# Side-chain swaps in a minibinder for a glyoxalase-like protein

The target is a glyoxalase-like domain-containing protein from Actinomycetes. Its binding site spans strands rich in charged residues and neighboring loops that carry tryptophan, leucine and proline.

Target sequence: MYFENVVFDATDPQTTGRAWEAELGTETLTDEEAGFETRLAVPGGPELDLCFQRVPDEPTGTPRLHLDVRDGELTALRLESADPARDLAFWEWLTGWTPVAGSEVRGLRHPSGRGPVLALVPEEQPKTDAKNPTHLDLRLESDDDAEAVASGIADRGGRELHFAWGDLPWRHFADPSGNEFCVLAARKG

Starting binder, a helical design of 94 residues: MEELIKRLEDLIEKLEGIFEDLPDILKGVLKVFKKILKKIKNGEFDQESDGRKFERLFMATVNFAYYEQEEISEDIIKETIKIFKKMTEFLRKA

Structure prediction before any mutation:
Amino acid sequence: MYFENVVFDATDPQTTGRAWEAELGTETLTDEEAGFETRLAVPGGPELDLCFQRVPDEPTGTPRLHLDVRDGELTALRLESADPARDLAFWEWLTGWTPVAGSEVRGLRHPSGRGPVLALVPEEQPKTDAKNPTHLDLRLESDDDAEAVASGIADRGGRELHFAWGDLPWRHFADPSGNEFCVLAARKG
Amino acid sequence: MEELIKRLEDLIEKLEGIFEDLPDILKGVLKVFKKILKKIKNGEFDQESDGRKFERLFMATVNFAYYEQEEISEDIIKETIKIFKKMTEFLRKA
């Protein structure tokens, strides 16, 4: 299981996605009416896809995931948390990323030691029922057990979210602070 | 295969019949379904590229449905999601 996507709700996925692509120098994967995808490939490090999904109106939820860019480089993903120490442990287990030593920020980095830091930061306001306009996706690998992953999320203070559509090929969760994320099925699976 | 092709053809016909009333996302879904149908019939569907676009379209459609709850769109969206699910099962076994 690995961290694969940062997913944005956007009224104009192409305009927003191309702006990020130009800023970061990423490579287009998908350019369709419903969405735009562009890949950040860190040499010797992670591949992270920025995905922009068309929504009917500007999201009303307050952003809880923030992207820091410095000199054309994505340096951090800051996720608001009610308990950064607890949620660092949750996301460390979920992503397999490793804690950044000696940092003022509670952060995780890809095992390569390269790419952006996933930082857990104190939330400014408690999570509401409004869906976050940006969320993270994990991808199962072929040897992962989807039910063991779901149980592991529940055992660590997360929970599965359910919608009216019945079973989908992917599953929705909230982290212990209520931030939504998805776990996607293995490719060719 | 032939059952999936027929269901996809039936959905395409329904969407074309009400095209002017479709939200932009479903107009986009219609375009992609036509392309996919053609590729399946010609034996040209590529799991890596076409499968990636299909999955993103499916996830985007479900996400859009979360925000859009107009009654007429809801029935069409539900039927579209059913077809997405059947296509996913078929394509995973290929």
């Amino acid at each position: 299981m690995y961290f694969e996507n940062v997913v944005f709700d956007a009224t104009d996925p192409q305009t927003t996605g191309r702006a990020w692509e130009a800023e970061l120098g990423t490579e287009t994967l998908t350019d369709e009416e419903a969405g735009f995808e562009t890949r950040l490939a860190v040499p010797g490090g992670p591949e992270l896809d920025l995905c922009f999904q068309r929504v009917p109106d500007e999201p009303t939820g307050t952003p809880r995931l923030h992207l820091d860019v410095r000199d054309g480089e994505l340096t951090a993903l800051r996720l608001e948390s009610a308990d950064p120490a607890r949620d660092l442990a949750f996301w460390e287990w979920l992503t397999g990323w490793t804690p950044v030593a000696g940092s003022e920020v509670r952060g995780l980095r890809h095992p390569s030691g390269r790419g952006p830091v996933l930082a857990l930061v104190p939330e400014e306001q408690p999570k509401t029922d409004a869906k976050n306009p940006t969320h993270l996706d994990l991808r199962l690998e072929s040897d992962d057990d989807a039910e063991a992953v779901a149980s592991g999320i529940a055992d660590r203070g997360g929970r599965e979210l359910h919608f009216a559509w019945g079973d989908l090929p992917w599953r929705h969760f909230a982290d212990p602070s209520g931030n939504e994320f998805c776990v996607l099925a293995a490719r060719k699976g | 295969m032939e059952e999936l092709i027929k269901r996809l053809e039936d959905l395409i016909e329904k969407l074309e019949g009400i095209f002017e009333d479709l939200p932009d996302i479903l107009k986009g879904v219609l375009k992609v379904f036509k392309k996919i149908l053609k590729k399946i019939k010609n034996g040209e569907f590529d799991q890596e590229s076409d499968g990636r676009k299909f999955e993103r379209l499916f996830m985007a459609t479900v996400n859009f449905a979360y925000y859009e709850q107009e009654e007429i769109s809801e029935d069409i969206i539900k039927e579209t999601i059913k077809i997405f699910k059947k296509m996913t099962e078929f394509l995973r076994k290929a």

All structures and effects on binding here are computed rather than measured, so they may be mistaken. Each variant is made from the best design so far and compared with it, and every swap is in the binder.

## Asn63 to Ala and Lys78 to Ile

Problem: What happens when Asn63 in helix 3 becomes Ala and Lys78 in helix 4 becomes Ile?

Solution: Predicted affinity falls. Alanine touches target Gln53 but cannot make asparagine's hydrogen bonds to target Asp9 and Lys131. Since Lys78 only grazes target Trp165, position 63 is the likelier cause, though the swaps are not separated.

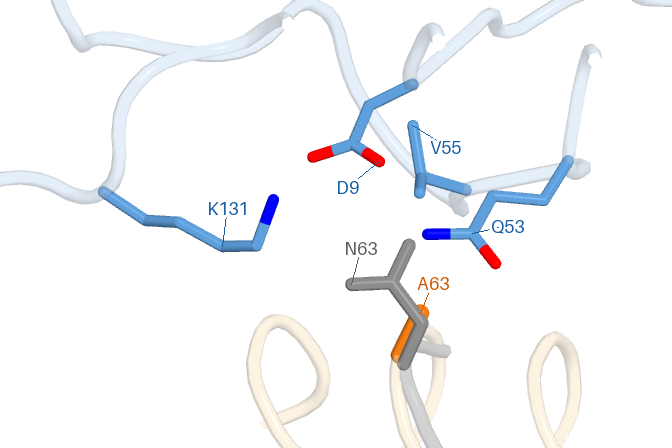
Asn63 to Ala near target Asp9, Gln53 and Lys131, with the old side chain gray, the new one orange and target residues blue. In every panel, a dashed line is a polar contact in that particular model; some don't hold up in repeat predictions, and the text doesn't count them.

## Asn63 to Lys

Problem: How does lysine fare in place of Asn63?

Solution: It is predicted to destabilize the complex greatly. Lysine forms a salt bridge with target Asp9 and a hydrogen bond to target Gln53, but puts positive charge beside target Lys131. Repulsion and extra length probably outweigh the gains, whereas a neutral amide can bond to both charged neighbors.

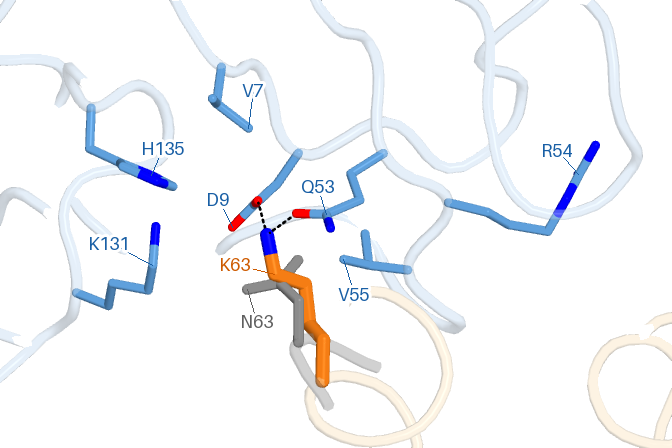
Asn63 to Lys among target Asp9, Gln53, Val55 and Lys131.

## Met59 to Leu and Val62 to Ile

Problem: What follows from swapping Met59 to Leu and Val62 to Ile in helix 3?

Solution: Predicted affinity is about the same, and neither swap is kept. Leucine covers target Trp170 and Leu184 as methionine does. Isoleucine retains valine's contacts with target Leu168 and Trp170 and adds Trp165. This hydrophobic patch seems to tolerate modest changes of shape.

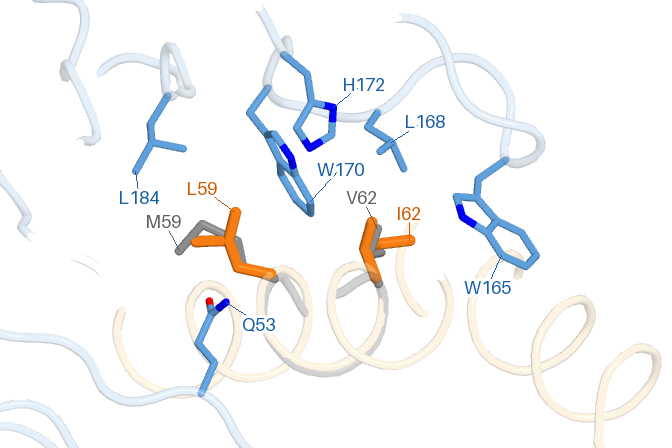
Met59 to Leu and Val62 to Ile beside target Trp165, Leu168, Trp170 and Leu184.

## Ile25 to Val and Ala65 to Leu

Problem: How does the design respond to Ile25 to Val in helix 2 with Ala65 to Leu in helix 3?

Solution: Predicted affinity rises, and both swaps are carried forward. Valine keeps the contact with target Ala34 and also meets Arg54. Leucine, like alanine, lies against target Trp165 and may cover more of its ring. Binder Ala60 gains a backbone hydrogen bond to target Gln53, while binder Arg56 loses its bond there. Either swap could be responsible.

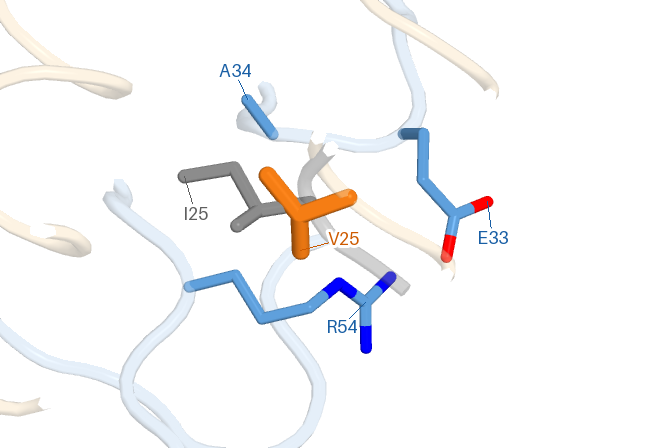
Ile25 to Val near target Glu33, Ala34 and Arg54.

## Phe58 to Ser

Problem: What does swapping Phe58 to Ser do in helix 3?

Solution: It is expected to hurt. Phenylalanine rests against target Leu168, Pro169 and Trp170, whereas serine reaches only Trp170. A small polar group probably leaves too much of this greasy surface uncovered.

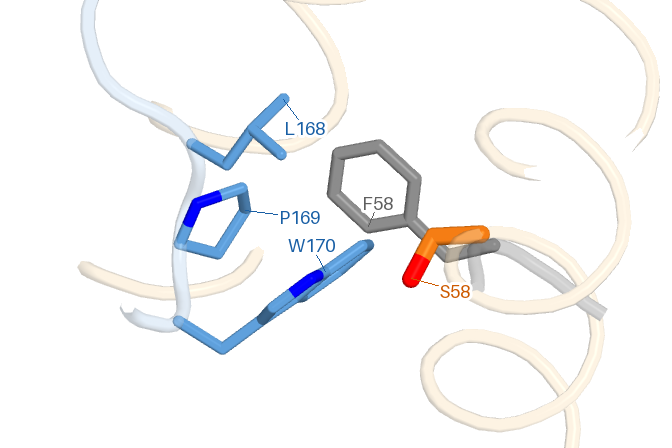
Phe58 to Ser beside target Leu168, Pro169 and Trp170.

## Arg52 to Asp

Problem: What if Arg52 in helix 3 becomes Asp, reversing its charge?

Solution: The variant ranks about level, so arginine stays. Aspartate removes a positive charge near target Arg39 and Arg187 and pairs with Arg187. However, binder Glu55 loses its own salt bridge to that residue, so the changes may cancel.

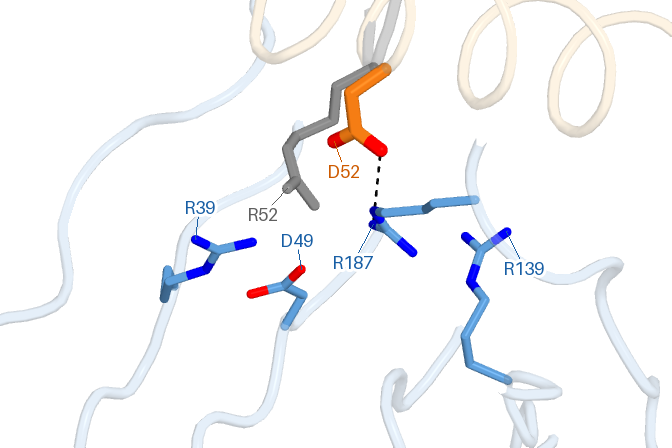
Arg52 to Asp among target Arg39, Asp49, Arg139 and Arg187.

## Phe90 to Val

Problem: What is the effect of Phe90 to Val in helix 4?

Solution: The swap is predicted to stabilize the complex and joins the best design so far. Neither side chain makes lasting contact with the target, although binder Leu57 now touches target Glu32. The helices may settle differently, but direct contacts do not explain the result.

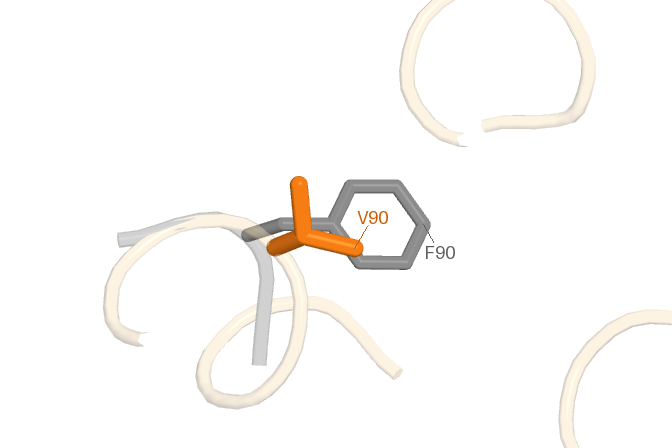
Phe90 to Val, with no target residue near enough to show.

## Asp24 to Glu

Problem: Does lengthening Asp24 to Glu in helix 2 matter?

Solution: Predicted affinity hardly moves, and aspartate remains. It only brushes target Glu33, and glutamate has no consistent partner, as suits a position at the rim. A new contact between binder Gln47 and target Lys188 brings no evident benefit.

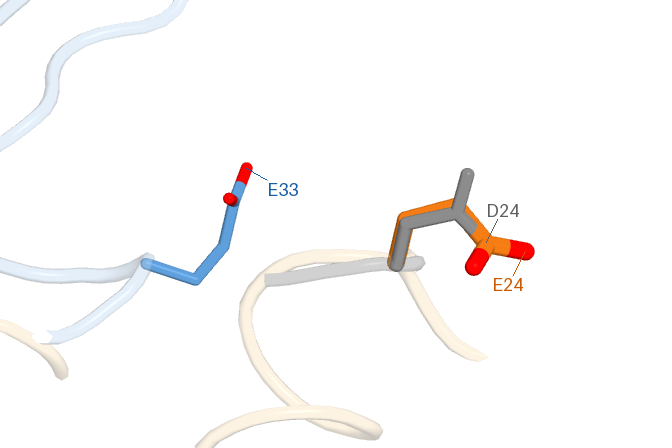
Asp24 to Glu near target Glu33.

## Val32 to Ser

Problem: How does Val32 to Ser in helix 2 turn out?

Solution: The variant ranks lower. Serine replaces valine's packing against target Glu32 with a hydrogen bond, but binder Lys53 loses its salt bridge to that glutamate and binder Leu57 loses contact with it. The new bond apparently fails to repay those losses.

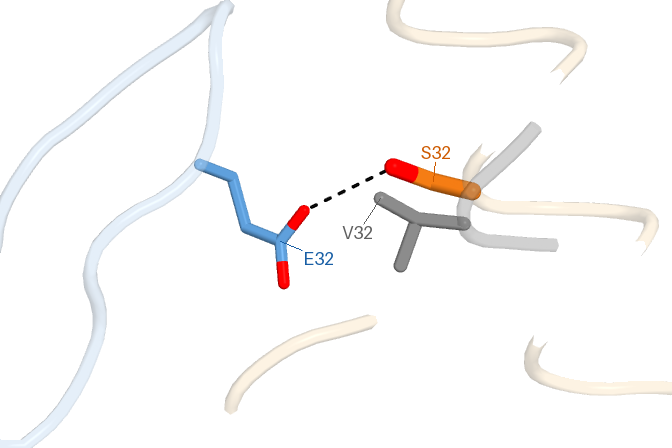
Val32 to Ser beside target Glu32.

## Phe58 to Met and Phe64 to Trp

Problem: What comes of pairing Phe58 to Met with Phe64 to Trp in helix 3?

Solution: The pair is expected to make little difference and is not adopted. Methionine gives up target Leu168 but holds Pro169 and Trp170, covering more of the patch than serine does. At position 64, contact moves from target Pro56 to Val55. Both positions stay hydrophobic, which may explain the tolerance.

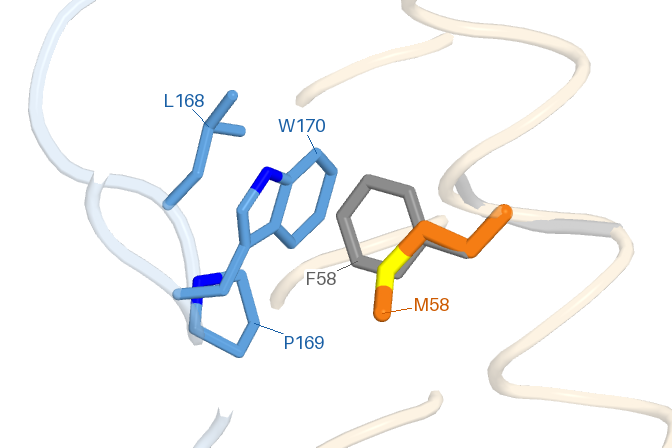
Phe58 to Met beside target Leu168, Pro169 and Trp170.

## Arg52 to Ile and Met59 to Leu

Problem: Where does a variant with Arg52 to Ile and Met59 to Leu stand?

Solution: Its predicted affinity is lower. In the best design so far, Arg52 forms a salt bridge with target Asp49, while isoleucine merely leans on target Arg187. Binder Lys53 and Leu57 also let go of target Glu32. Leu59 preserves methionine's contacts, so suspicion falls on Ile52, without proof. Losing arginine cannot be the whole story, since aspartate is tolerated in an earlier variant.

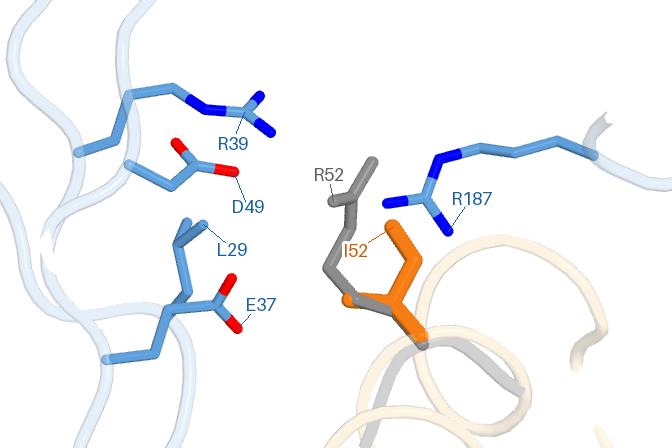
Arg52 to Ile among target Arg39, Asp49 and Arg187.

## Ile81 to Met

Problem: What changes when Ile81 in helix 4 becomes Met?

Solution: The ranking is essentially unchanged, and isoleucine stays. It sits against target Trp165, whereas methionine only skims Trp165 and Leu168. Binder Lys85 loses its hydrogen bond to the backbone of target Asp167, perhaps offset by a new one from binder Tyr67 to target Lys131.

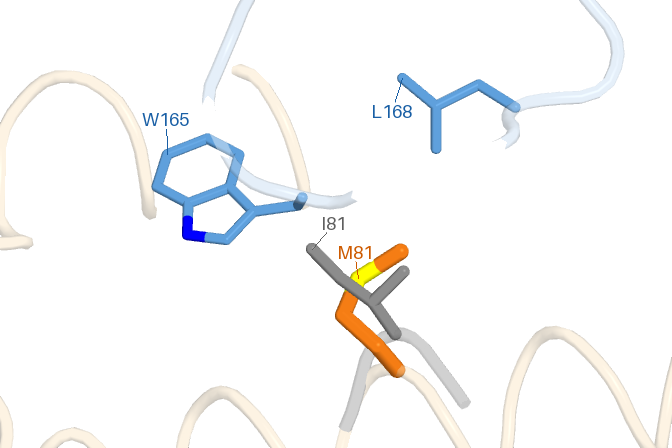
Ile81 to Met near target Trp165 and Leu168.

## Val25 to His and Leu57 to Asn

Problem: How do Val25 to His in helix 2 and Leu57 to Asn in helix 3 perform together?

Solution: They are predicted to destabilize the complex. Histidine keeps target Ala34 but loses Arg54. Asparagine scarcely reaches target Glu32, where leucine packs, and binder Val32 loses contact there too. Polar side chains may fit this edge poorly, though neither swap can be blamed alone.

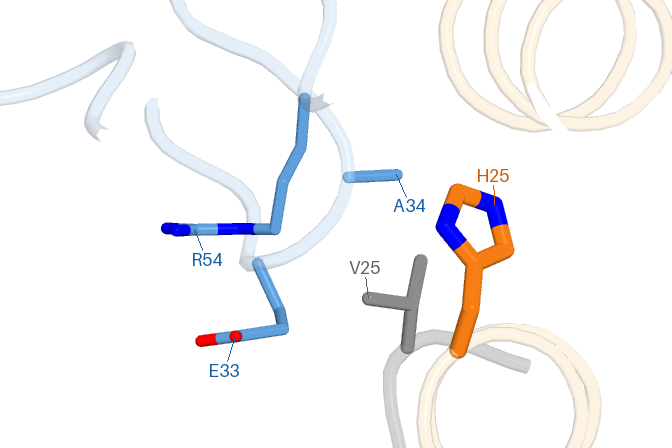
Val25 to His near target Glu33, Ala34 and Arg54.

## Phe19 to Tyr and Val25 to Ile

Problem: What results from Phe19 to Tyr, in a binder loop, together with Val25 to Ile?

Solution: Predicted affinity falls. Neither residue at position 19 steadily engages the target. Isoleucine touches target Ala34 but not Arg54, and binder Lys53 and Leu57 part from target Glu32. This fits a preference for Val25, although an indirect effect of tyrosine remains possible.

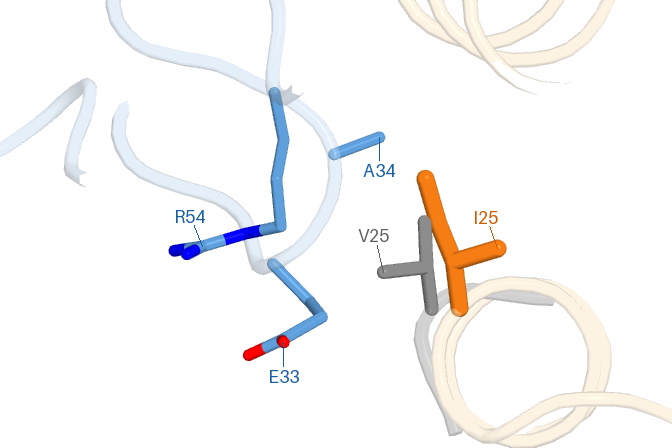
Val25 to Ile near target Glu33, Ala34 and Arg54.

## Arg56 to Met

Problem: What happens when Arg56 in helix 3 becomes an uncharged Met?

Solution: Predicted affinity holds roughly steady, and the swap is not kept. Arginine's salt bridges to target Glu37 and Asp137 give way to packing against target Thr30, Gly35, Phe36 and Glu37. Charges pay a price to shed water, so packing may be an even trade.

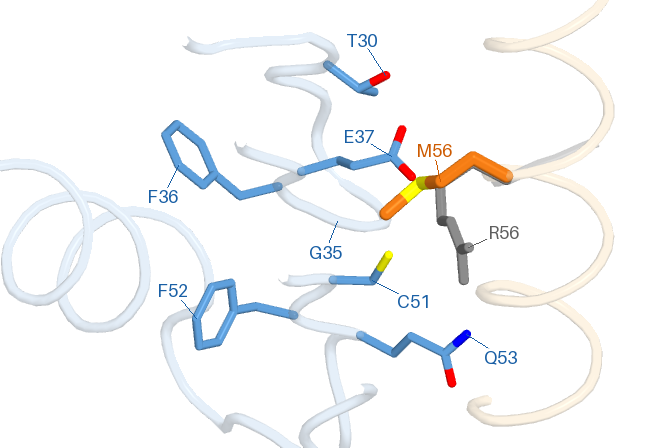
Arg56 to Met among target Thr30, Gly35, Phe36 and Glu37.

## Lys53 to Gln and Asn63 to Met

Problem: How does helix 3 take Lys53 to Gln with Asn63 to Met?

Solution: The variant ranks far lower. Glutamine loses lysine's salt bridge with target Glu32. Methionine touches target Gln53 and Lys131 but lacks asparagine's hydrogen bonds to Asp9 and Lys131. Both losses echo other lower-ranking variants, and their shares cannot be separated.

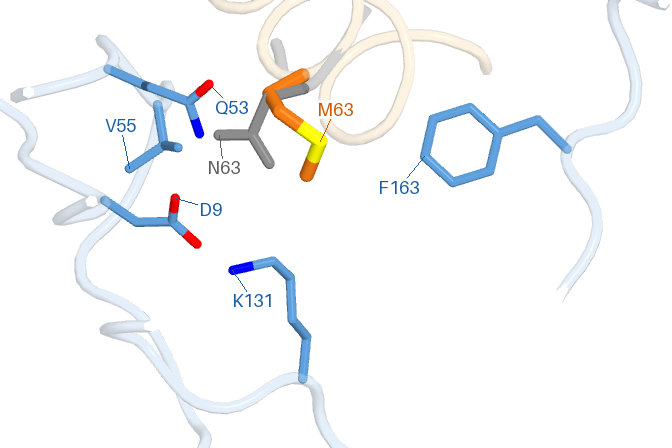
Asn63 to Met near target Asp9, Gln53 and Lys131.

## The best design and what the target wants

The best design overall combines Ile25 to Val, Ala65 to Leu and Phe90 to Val. It ranks far higher than the start, and its interface is predicted with confidence.

Final sequence: MEELIKRLEDLIEKLEGIFEDLPDVLKGVLKVFKKILKKIKNGEFDQESDGRKFERLFMATVNFLYYEQEEISEDIIKETIKIFKKMTEVLRKA

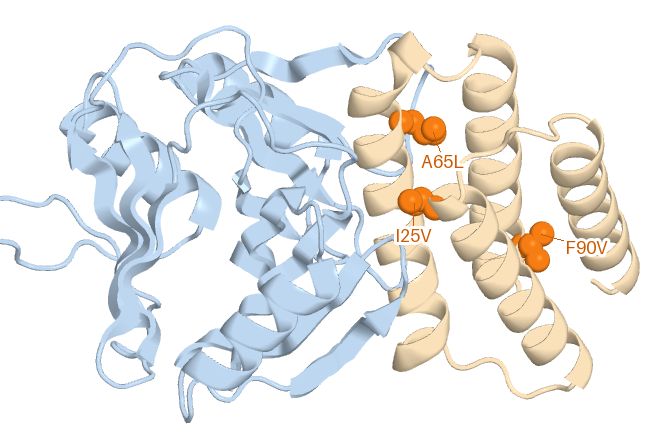
The final complex, with the target pale blue, the binder pale orange and side chains that differ from the start as orange spheres.

Binder helix 3 carries most of the interface. The predictions most clearly favor Asn63, a neutral amide linking target Asp9 and Lys131. They also favor hydrophobic side chains at binder positions 58, 59, 62 and 65, facing the target loop from Trp165 to Trp170. At the edge, they favor compact Val25 against target Ala34 and Arg54, and binder Val32, Lys53 and Leu57 around target Glu32, combining nonpolar packing with a salt bridge. Away from the interface, valine is preferred to phenylalanine at binder position 90.

Binder positions 24, 52, 56, 64 and 81 allow some variation. The predictions argue against replacing Asn63, especially with a positive charge, against serine at binder position 32 or 58, and against gaining a polar bond at the expense of the contacts around it.